Engineer: The target is an ArsR/SmtB family transcription factor from Alphaproteobacteria.

Target sequence: MMSPESMDAVFQALASATRREMLDIVRNDPGLSVGAVAQRFDVSRVAVMRHLSVLEEAGLIISDKRGRTRHLYMNAVPIQMIHDRWSSEYSGLWAGRMLDIKHLAEQRRAREGRDDEAETDAQKTGEPS

Starting nanobody, numbered sequentially along the chain: QVQLVETGGGLVQAGGSLRLSCAASGNRSSIRLMGWYRQAPGKQRELVAAINRYGLSDYADSVQGRFTISRDNAKNAVYLQMNSLTPEDTAVYFCNAEKFRGRSFANGHEYWGQGTQVTVSS

Analyst: All structures and binding changes here are computed predictions, not measurements.

Engineer: The first step swaps glycine 108 to valine in the nanobody's CDR3. The glycine has no lasting contact with the target. What happens?

Analyst: Predicted binding is improved, making this the incumbent, the design to beat. Val108 only grazes target Arg50, but binder Arg103 gains a backbone hydrogen bond to target Arg19. Valine may help by restricting the loop's flexibility.

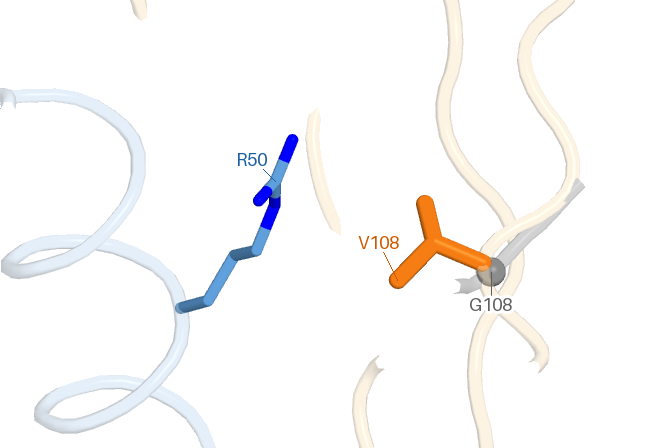
Glycine 108 to valine near target Arg50, with old side chains gray, new ones orange and target residues blue. Here and below, any dashes link polar atoms that lie close in one sampled model; the description keeps to bonds found in a majority of the models.

Engineer: What about leucine 33 to isoleucine in CDR1? The leucine rests against target Met49 and Arg50.

Analyst: Predicted binding is essentially unchanged, so leucine stays. Isoleucine, similarly sized and hydrophobic, keeps both contacts.

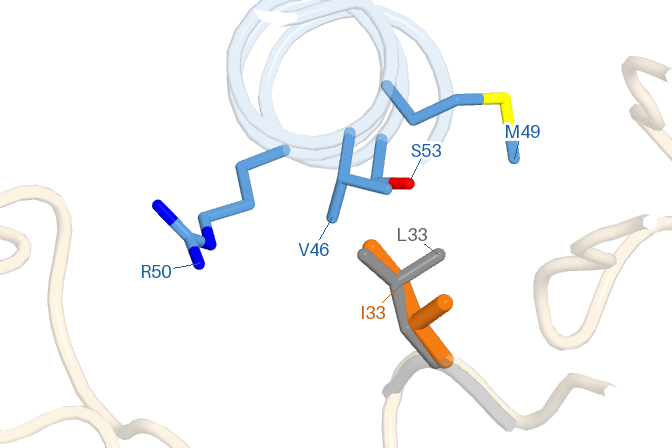
Leucine 33 to isoleucine, with target Met49, Arg50 and Ser53.

Engineer: CDR3's Phe105 lies against target Arg50, His51 and Val54. And phenylalanine 105 to glycine?

Analyst: The two are about level by the score, and the incumbent stands. Glycine merely brushes Val54, but binder Phe100 now reaches that residue, and binder Ser104 replaces Arg103 in bonding to target Arg19. Those adjustments may compensate for the missing ring.

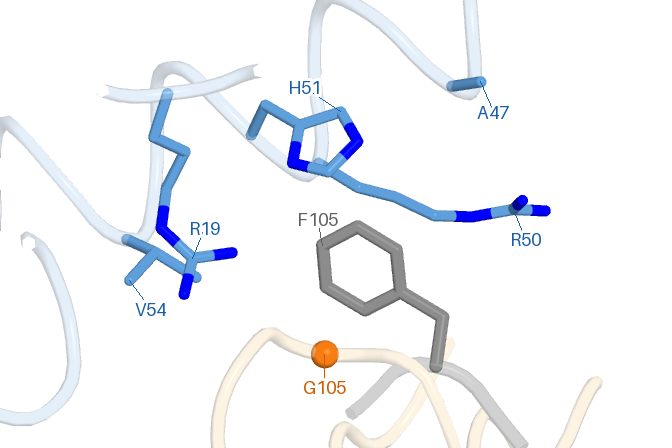
Phenylalanine 105 to glycine, with target Arg19, Arg50, His51 and Val54.

Engineer: In the same loop, how does phenylalanine 100 to leucine fare? That ring sits against target Arg50.

Analyst: The swap is predicted to diminish binding and is dropped. Leucine holds no lasting contact. A broad aromatic face probably suits arginine's flat, charged end better than a smaller, branched chain does.

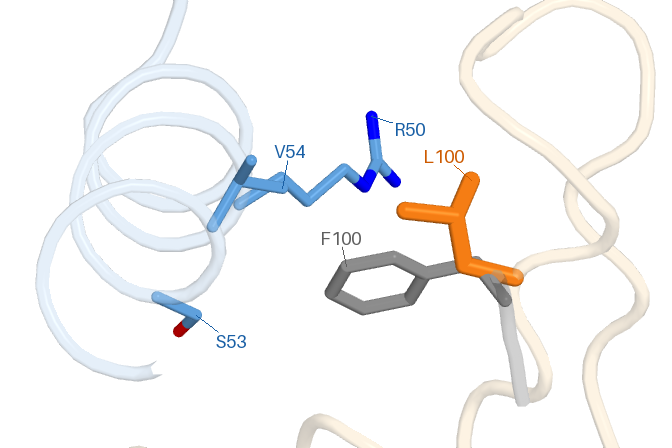
Phenylalanine 100 to leucine, with target Arg50, Ser53 and Val54.

Engineer: Next is serine 57 to aspartate in CDR2, where the serine just skims target Val34 and Met49.

Analyst: This is expected to help, and it joins the incumbent. Asp57 forms salt bridges with target Lys65 and Arg70, while binder Gln64 gains a hydrogen bond to target Arg68's backbone. Matching that positive patch likely outweighs binder Leu56 losing touch with target Leu72.

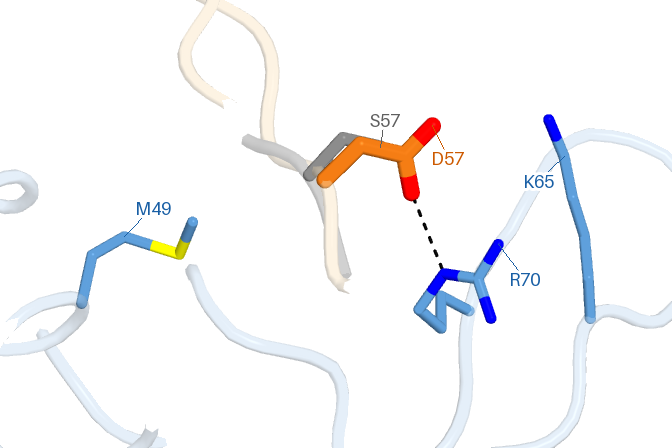
Serine 57 to aspartate, with target Met49, Lys65 and Arg70.

Engineer: CDR2's Tyr54 leans on target Glu56 and Glu57. What does tyrosine 54 to methionine do?

Analyst: Predicted binding improves, so methionine is kept. It touches the same glutamates, and binder Gly65 loses a backbone hydrogen bond to target Arg68. The contacts don't explain the gain.

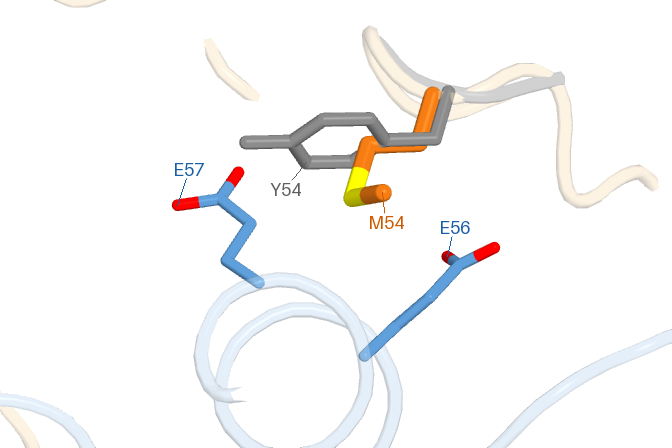
Tyrosine 54 to methionine, with target Glu56 and Glu57.

Engineer: Now a combination: leucine 33 to phenylalanine, isoleucine 51 to leucine, arginine 103 to lysine and phenylalanine 105 to proline. On the target, Leu33 meets Met49 and Arg50, Ile51 grazes Met49, Arg103 touches Gln12 and bonds to Arg19, and Phe105 covers Arg50, His51 and Val54.

Analyst: Predicted binding is sharply reduced, and the set is discarded. Phe33 adds target Ser53, but Leu51 loses contact, Lys103 lacks the Arg19 bond and Pro105 gives up His51. Crowding or an altered loop could be responsible, though no single swap can be blamed.

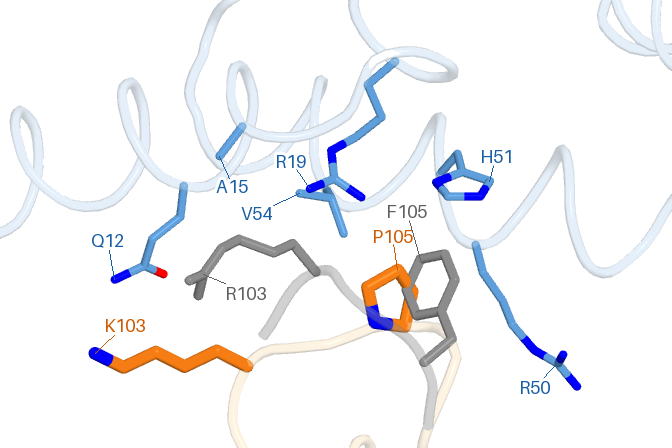
Phenylalanine 105 to proline and arginine 103 to lysine, with target Gln12, Arg19, Arg50, His51 and Val54.

Engineer: Take methionine 54 to threonine, leucine 56 to phenylalanine, aspartate 58 to glutamine and phenylalanine 105 to leucine. Met54 and Phe105 start with the contacts just described. Leu56 nestles among target Val34, Met49, Leu52 and Arg70, while Asp58 touches Val34 and Met49 and pairs with Arg45.

Analyst: This design is far inferior by the score, so the incumbent remains. Thr54 hydrogen-bonds to target Glu56, Phe56 reaches more residues and Leu105 loses target Val54. Gln58 cannot form the Arg45 salt bridge, and binder Tyr59's backbone bond to Arg45 also goes. Losing that anchor is a plausible cause, but it isn't isolated.

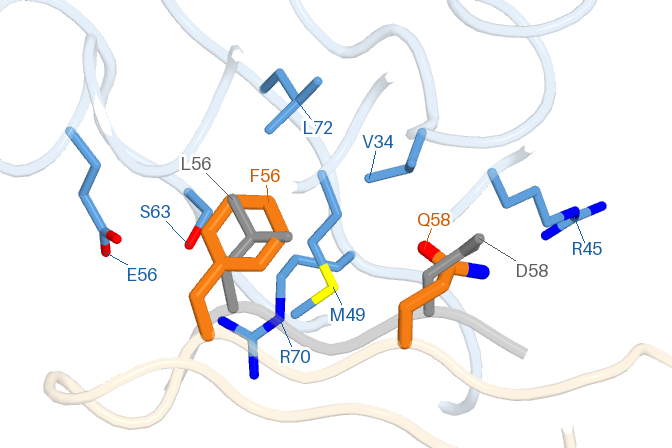
Leucine 56 to phenylalanine and aspartate 58 to glutamine, with target Val34, Arg45, Met49, Arg70 and Leu72.

Engineer: CDR1's Arg32 makes a salt bridge with target Glu57. How about arginine 32 to leucine?

Analyst: That is expected to hurt, and arginine stays. Leucine settles against target Arg50 and Ser53, while binder Phe105 slips off Arg50 and His51. The new nonpolar contact apparently cannot replace the charge pair.

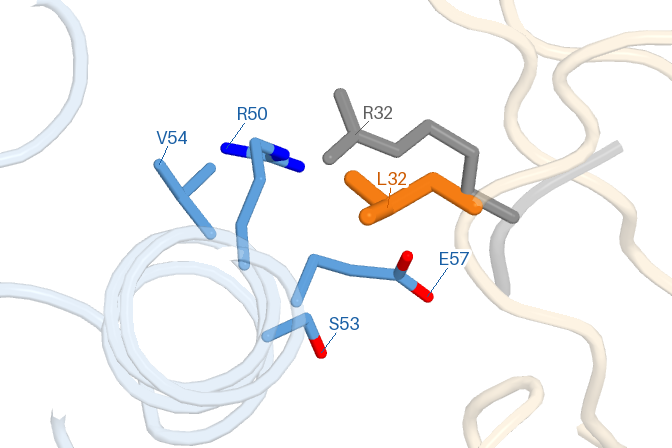
Arginine 32 to leucine, with target Arg50, Ser53 and Glu57.

Engineer: And serine 104 to glycine? This CDR3 serine has no persistent partner on the target.

Analyst: There is no clear predicted change, so it isn't adopted. Glycine finds no partner either, and binder Leu33's lost contact with target Arg50 seems to matter little.

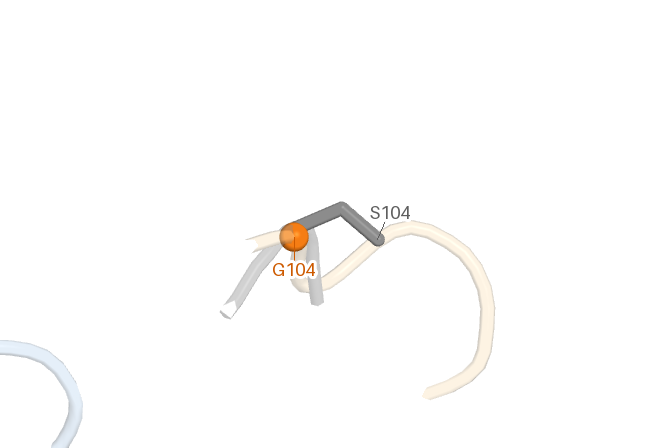
Serine 104 to glycine, with no target residue near enough to show.

Engineer: What follows from aspartate 57 to glycine, given that the aspartate bridges target Lys65 and Arg70?

Analyst: Predicted binding is reduced, and aspartate is retained. Both salt bridges vanish, leaving faint contact with target Val34 and Met49. Like the serine comparison, this suggests that negative charge is what counts here.

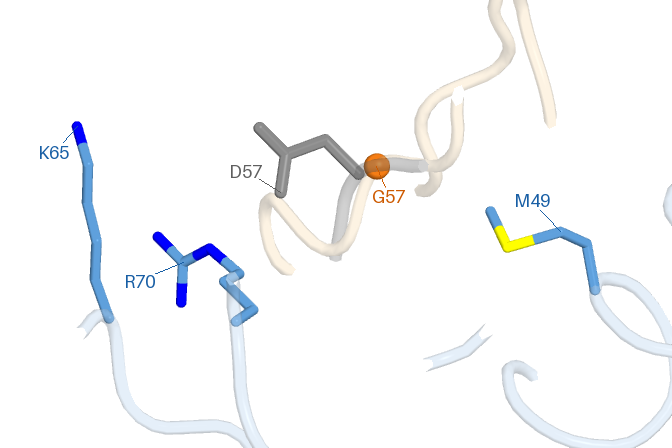
Aspartate 57 to glycine, with target Met49, Lys65 and Arg70.

Engineer: CDR2's Tyr59 hydrogen-bonds to target Arg45 through its backbone. Does tyrosine 59 to leucine matter?

Analyst: Predicted binding holds about steady, and the incumbent stays. Leucine keeps the bond, presumably because it doesn't involve the binder's side chain.

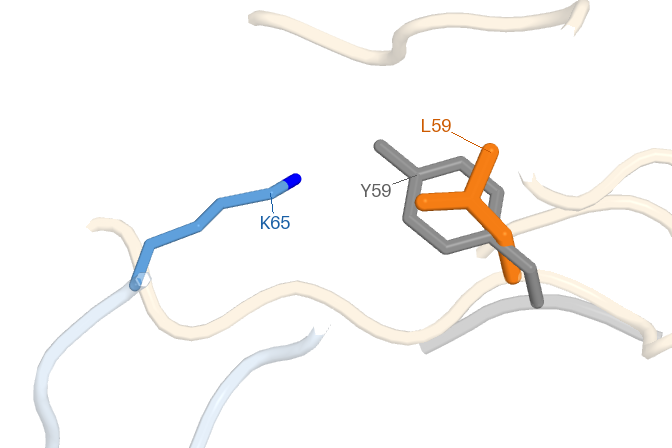
Tyrosine 59 to leucine, with target Lys65.

Engineer: This step combines asparagine 52 to threonine, serine 104 to glycine, alanine 106 to threonine and histidine 109 to aspartate. CDR2's Asn52 hydrogen-bonds to target Ser53 and Glu56. The others, in CDR3, make no lasting contact.

Analyst: Together they are predicted to boost binding, and all enter the incumbent. Thr52 keeps the Glu56 bond and rests against Ser53, Gly104's backbone bonds to target Arg19, and Thr106 and Asp109 stay clear of the target. Binder Phe100 gains target Ser53 and Val54, while Phe105 leaves Arg50 and His51. CDR3 may be better seated, but the credit belongs to the set, and Gly104 alone was neutral.

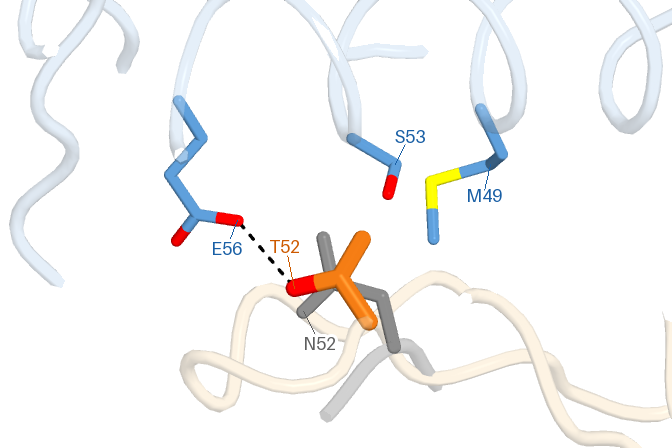
Asparagine 52 to threonine, with target Met49, Ser53 and Glu56.

Engineer: Binder Phe105 now touches target Gln12 and Val54. What about phenylalanine 105 to arginine?

Analyst: It comes out about even by the score and is set aside. Arginine only skims Val54, while binder Arg103 picks up Gln12 and Thr106 reaches target Arg50. As with glycine, neighbors seem to compensate.

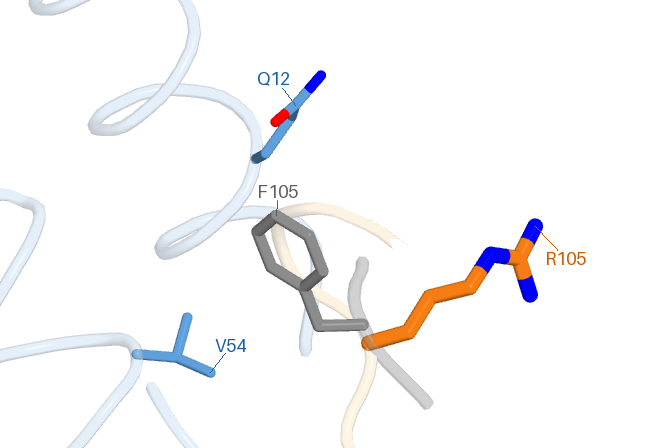
Phenylalanine 105 to arginine, with target Gln12 and Val54.

Engineer: Consider methionine 54 to asparagine, glycine 55 to aspartate, aspartate 58 to glutamate and valine 108 to tyrosine. On the target, Met54 touches Glu56 and Glu57, Gly55 grazes Glu56 and Arg70, Asp58 pairs with Arg45, and Val108 brushes Arg50.

Analyst: The combination is expected to hurt badly, and none of it is kept. Asn54 loses Glu57, yet Asp55's backbone bonds to Arg70, Glu58 preserves the salt bridge and Tyr108 hydrogen-bonds to Arg50. These contacts don't account for so large a drop. Placing Asp55 near target Glu56 might cause repulsion, but that is untested alone.

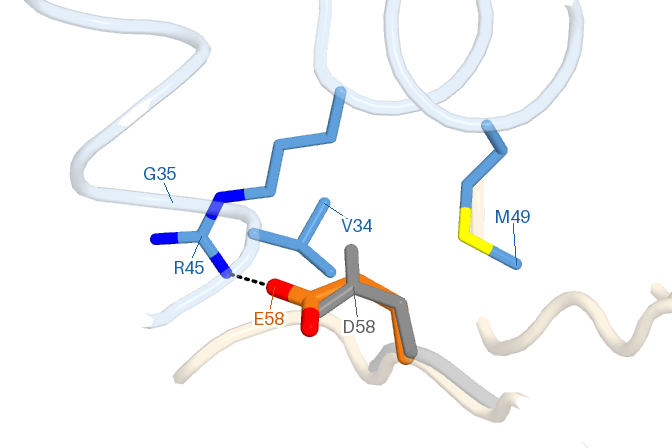
Aspartate 58 to glutamate, with target Val34, Arg45 and Met49.

Engineer: CDR2's Leu56 now sits among target Met49, Leu52, Glu56, Ser63 and Arg70. How does leucine 56 to glutamine compare?

Analyst: It is predicted to diminish binding greatly, so leucine stays. Glutamine hydrogen-bonds to Glu56 and Ser63 but abandons Met49 and Leu52. Polar bonds are probably a poor trade for covering that hydrophobic surface.

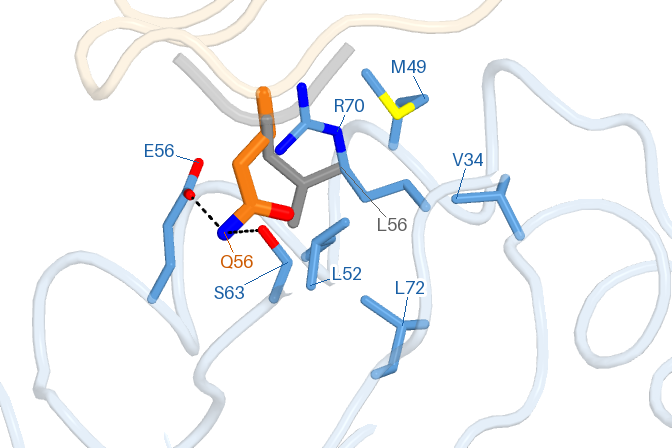
Leucine 56 to glutamine, with target Met49, Leu52, Glu56, Ser63 and Arg70.

Engineer: And tyrosine 59 to histidine, where the binder's backbone bonds to target Arg45?

Analyst: Predicted binding is practically unchanged, leaving the incumbent in place. The bond survives again, suggesting that the side chain matters little.

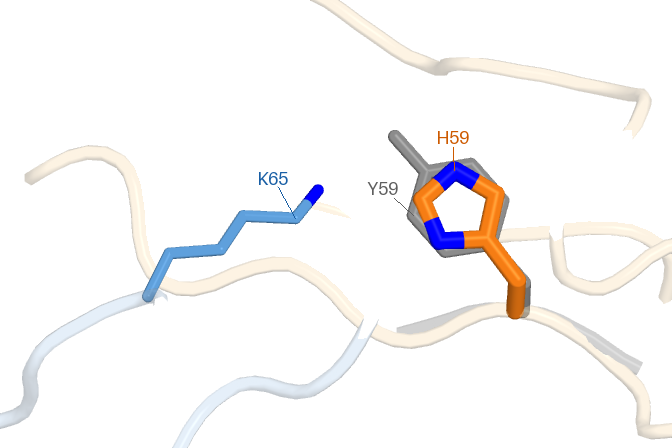
Tyrosine 59 to histidine, with target Lys65.

Engineer: Now leucine 33 to isoleucine, arginine 53 to serine, methionine 54 to leucine and glutamate 98 to leucine. Leu33 touches target Met49 and Arg50, and Met54 touches target Glu56 and Glu57. CDR2's Arg53 forms a salt bridge with Glu57, as CDR3's Glu98 does with Arg50.

Analyst: The result is inferior by the score and is not carried forward. Ile33 adds target Ser53, Leu54 loses Glu57, the binder's new Ser53 has no partner, and Leu98 touches Arg50 without pairing. Binder Glu110 also loses its bridge to Arg50. The broken charge pairs are the likeliest cause, though their shares can't be separated.

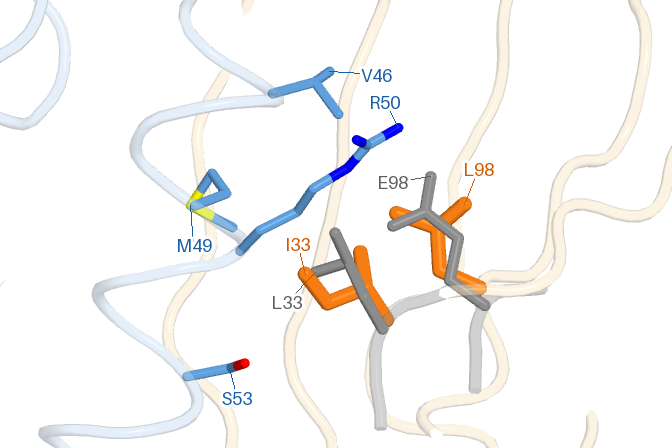
Leucine 33 to isoleucine and glutamate 98 to leucine, with target Met49, Arg50 and Ser53.

Engineer: Which design is best overall?

Analyst: The incumbent, with Thr52, Met54, Asp57, Gly104, Thr106, Val108 and Asp109. It is far superior to the start by the score, and its interface is predicted with confidence.

Final sequence: QVQLVETGGGLVQAGGSLRLSCAASGNRSSIRLMGWYRQAPGKQRELVAAITRMGLDDYADSVQGRFTISRDNAKNAVYLQMNSLTPEDTAVYFCNAEKFRGRGFTNVDEYWGQGTQVTVSS

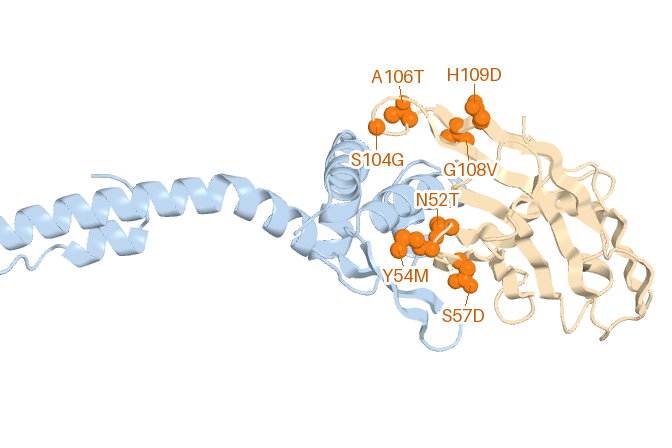
The final complex, with the target pale blue, the binder pale orange and side chains that differ from the start as orange spheres.

Engineer: What does this target want from a binder?

Analyst: The predictions favor a hydrophobic center ringed by matched charges. Single swaps support binder Leu56 against target Met49 and Leu52, aromatic Phe100 against target Arg50, acidic Asp57 beside target Lys65 and Arg70, and basic Arg32 facing target Glu57. They also prefer methionine to tyrosine at binder position 54, and valine to glycine at 108.

With less direct evidence, they favor keeping binder Asp58 and Asp61 at target Arg45, Glu98 and Glu110 at Arg50, and Arg53 at Glu57. Binder positions 59 and 105 tolerate the single swaps tried, and 33 accepts isoleucine. The things to avoid are a polar side chain at 56, losing the ring at 100 and breaking charge pairs, even where new contacts appear in exchange.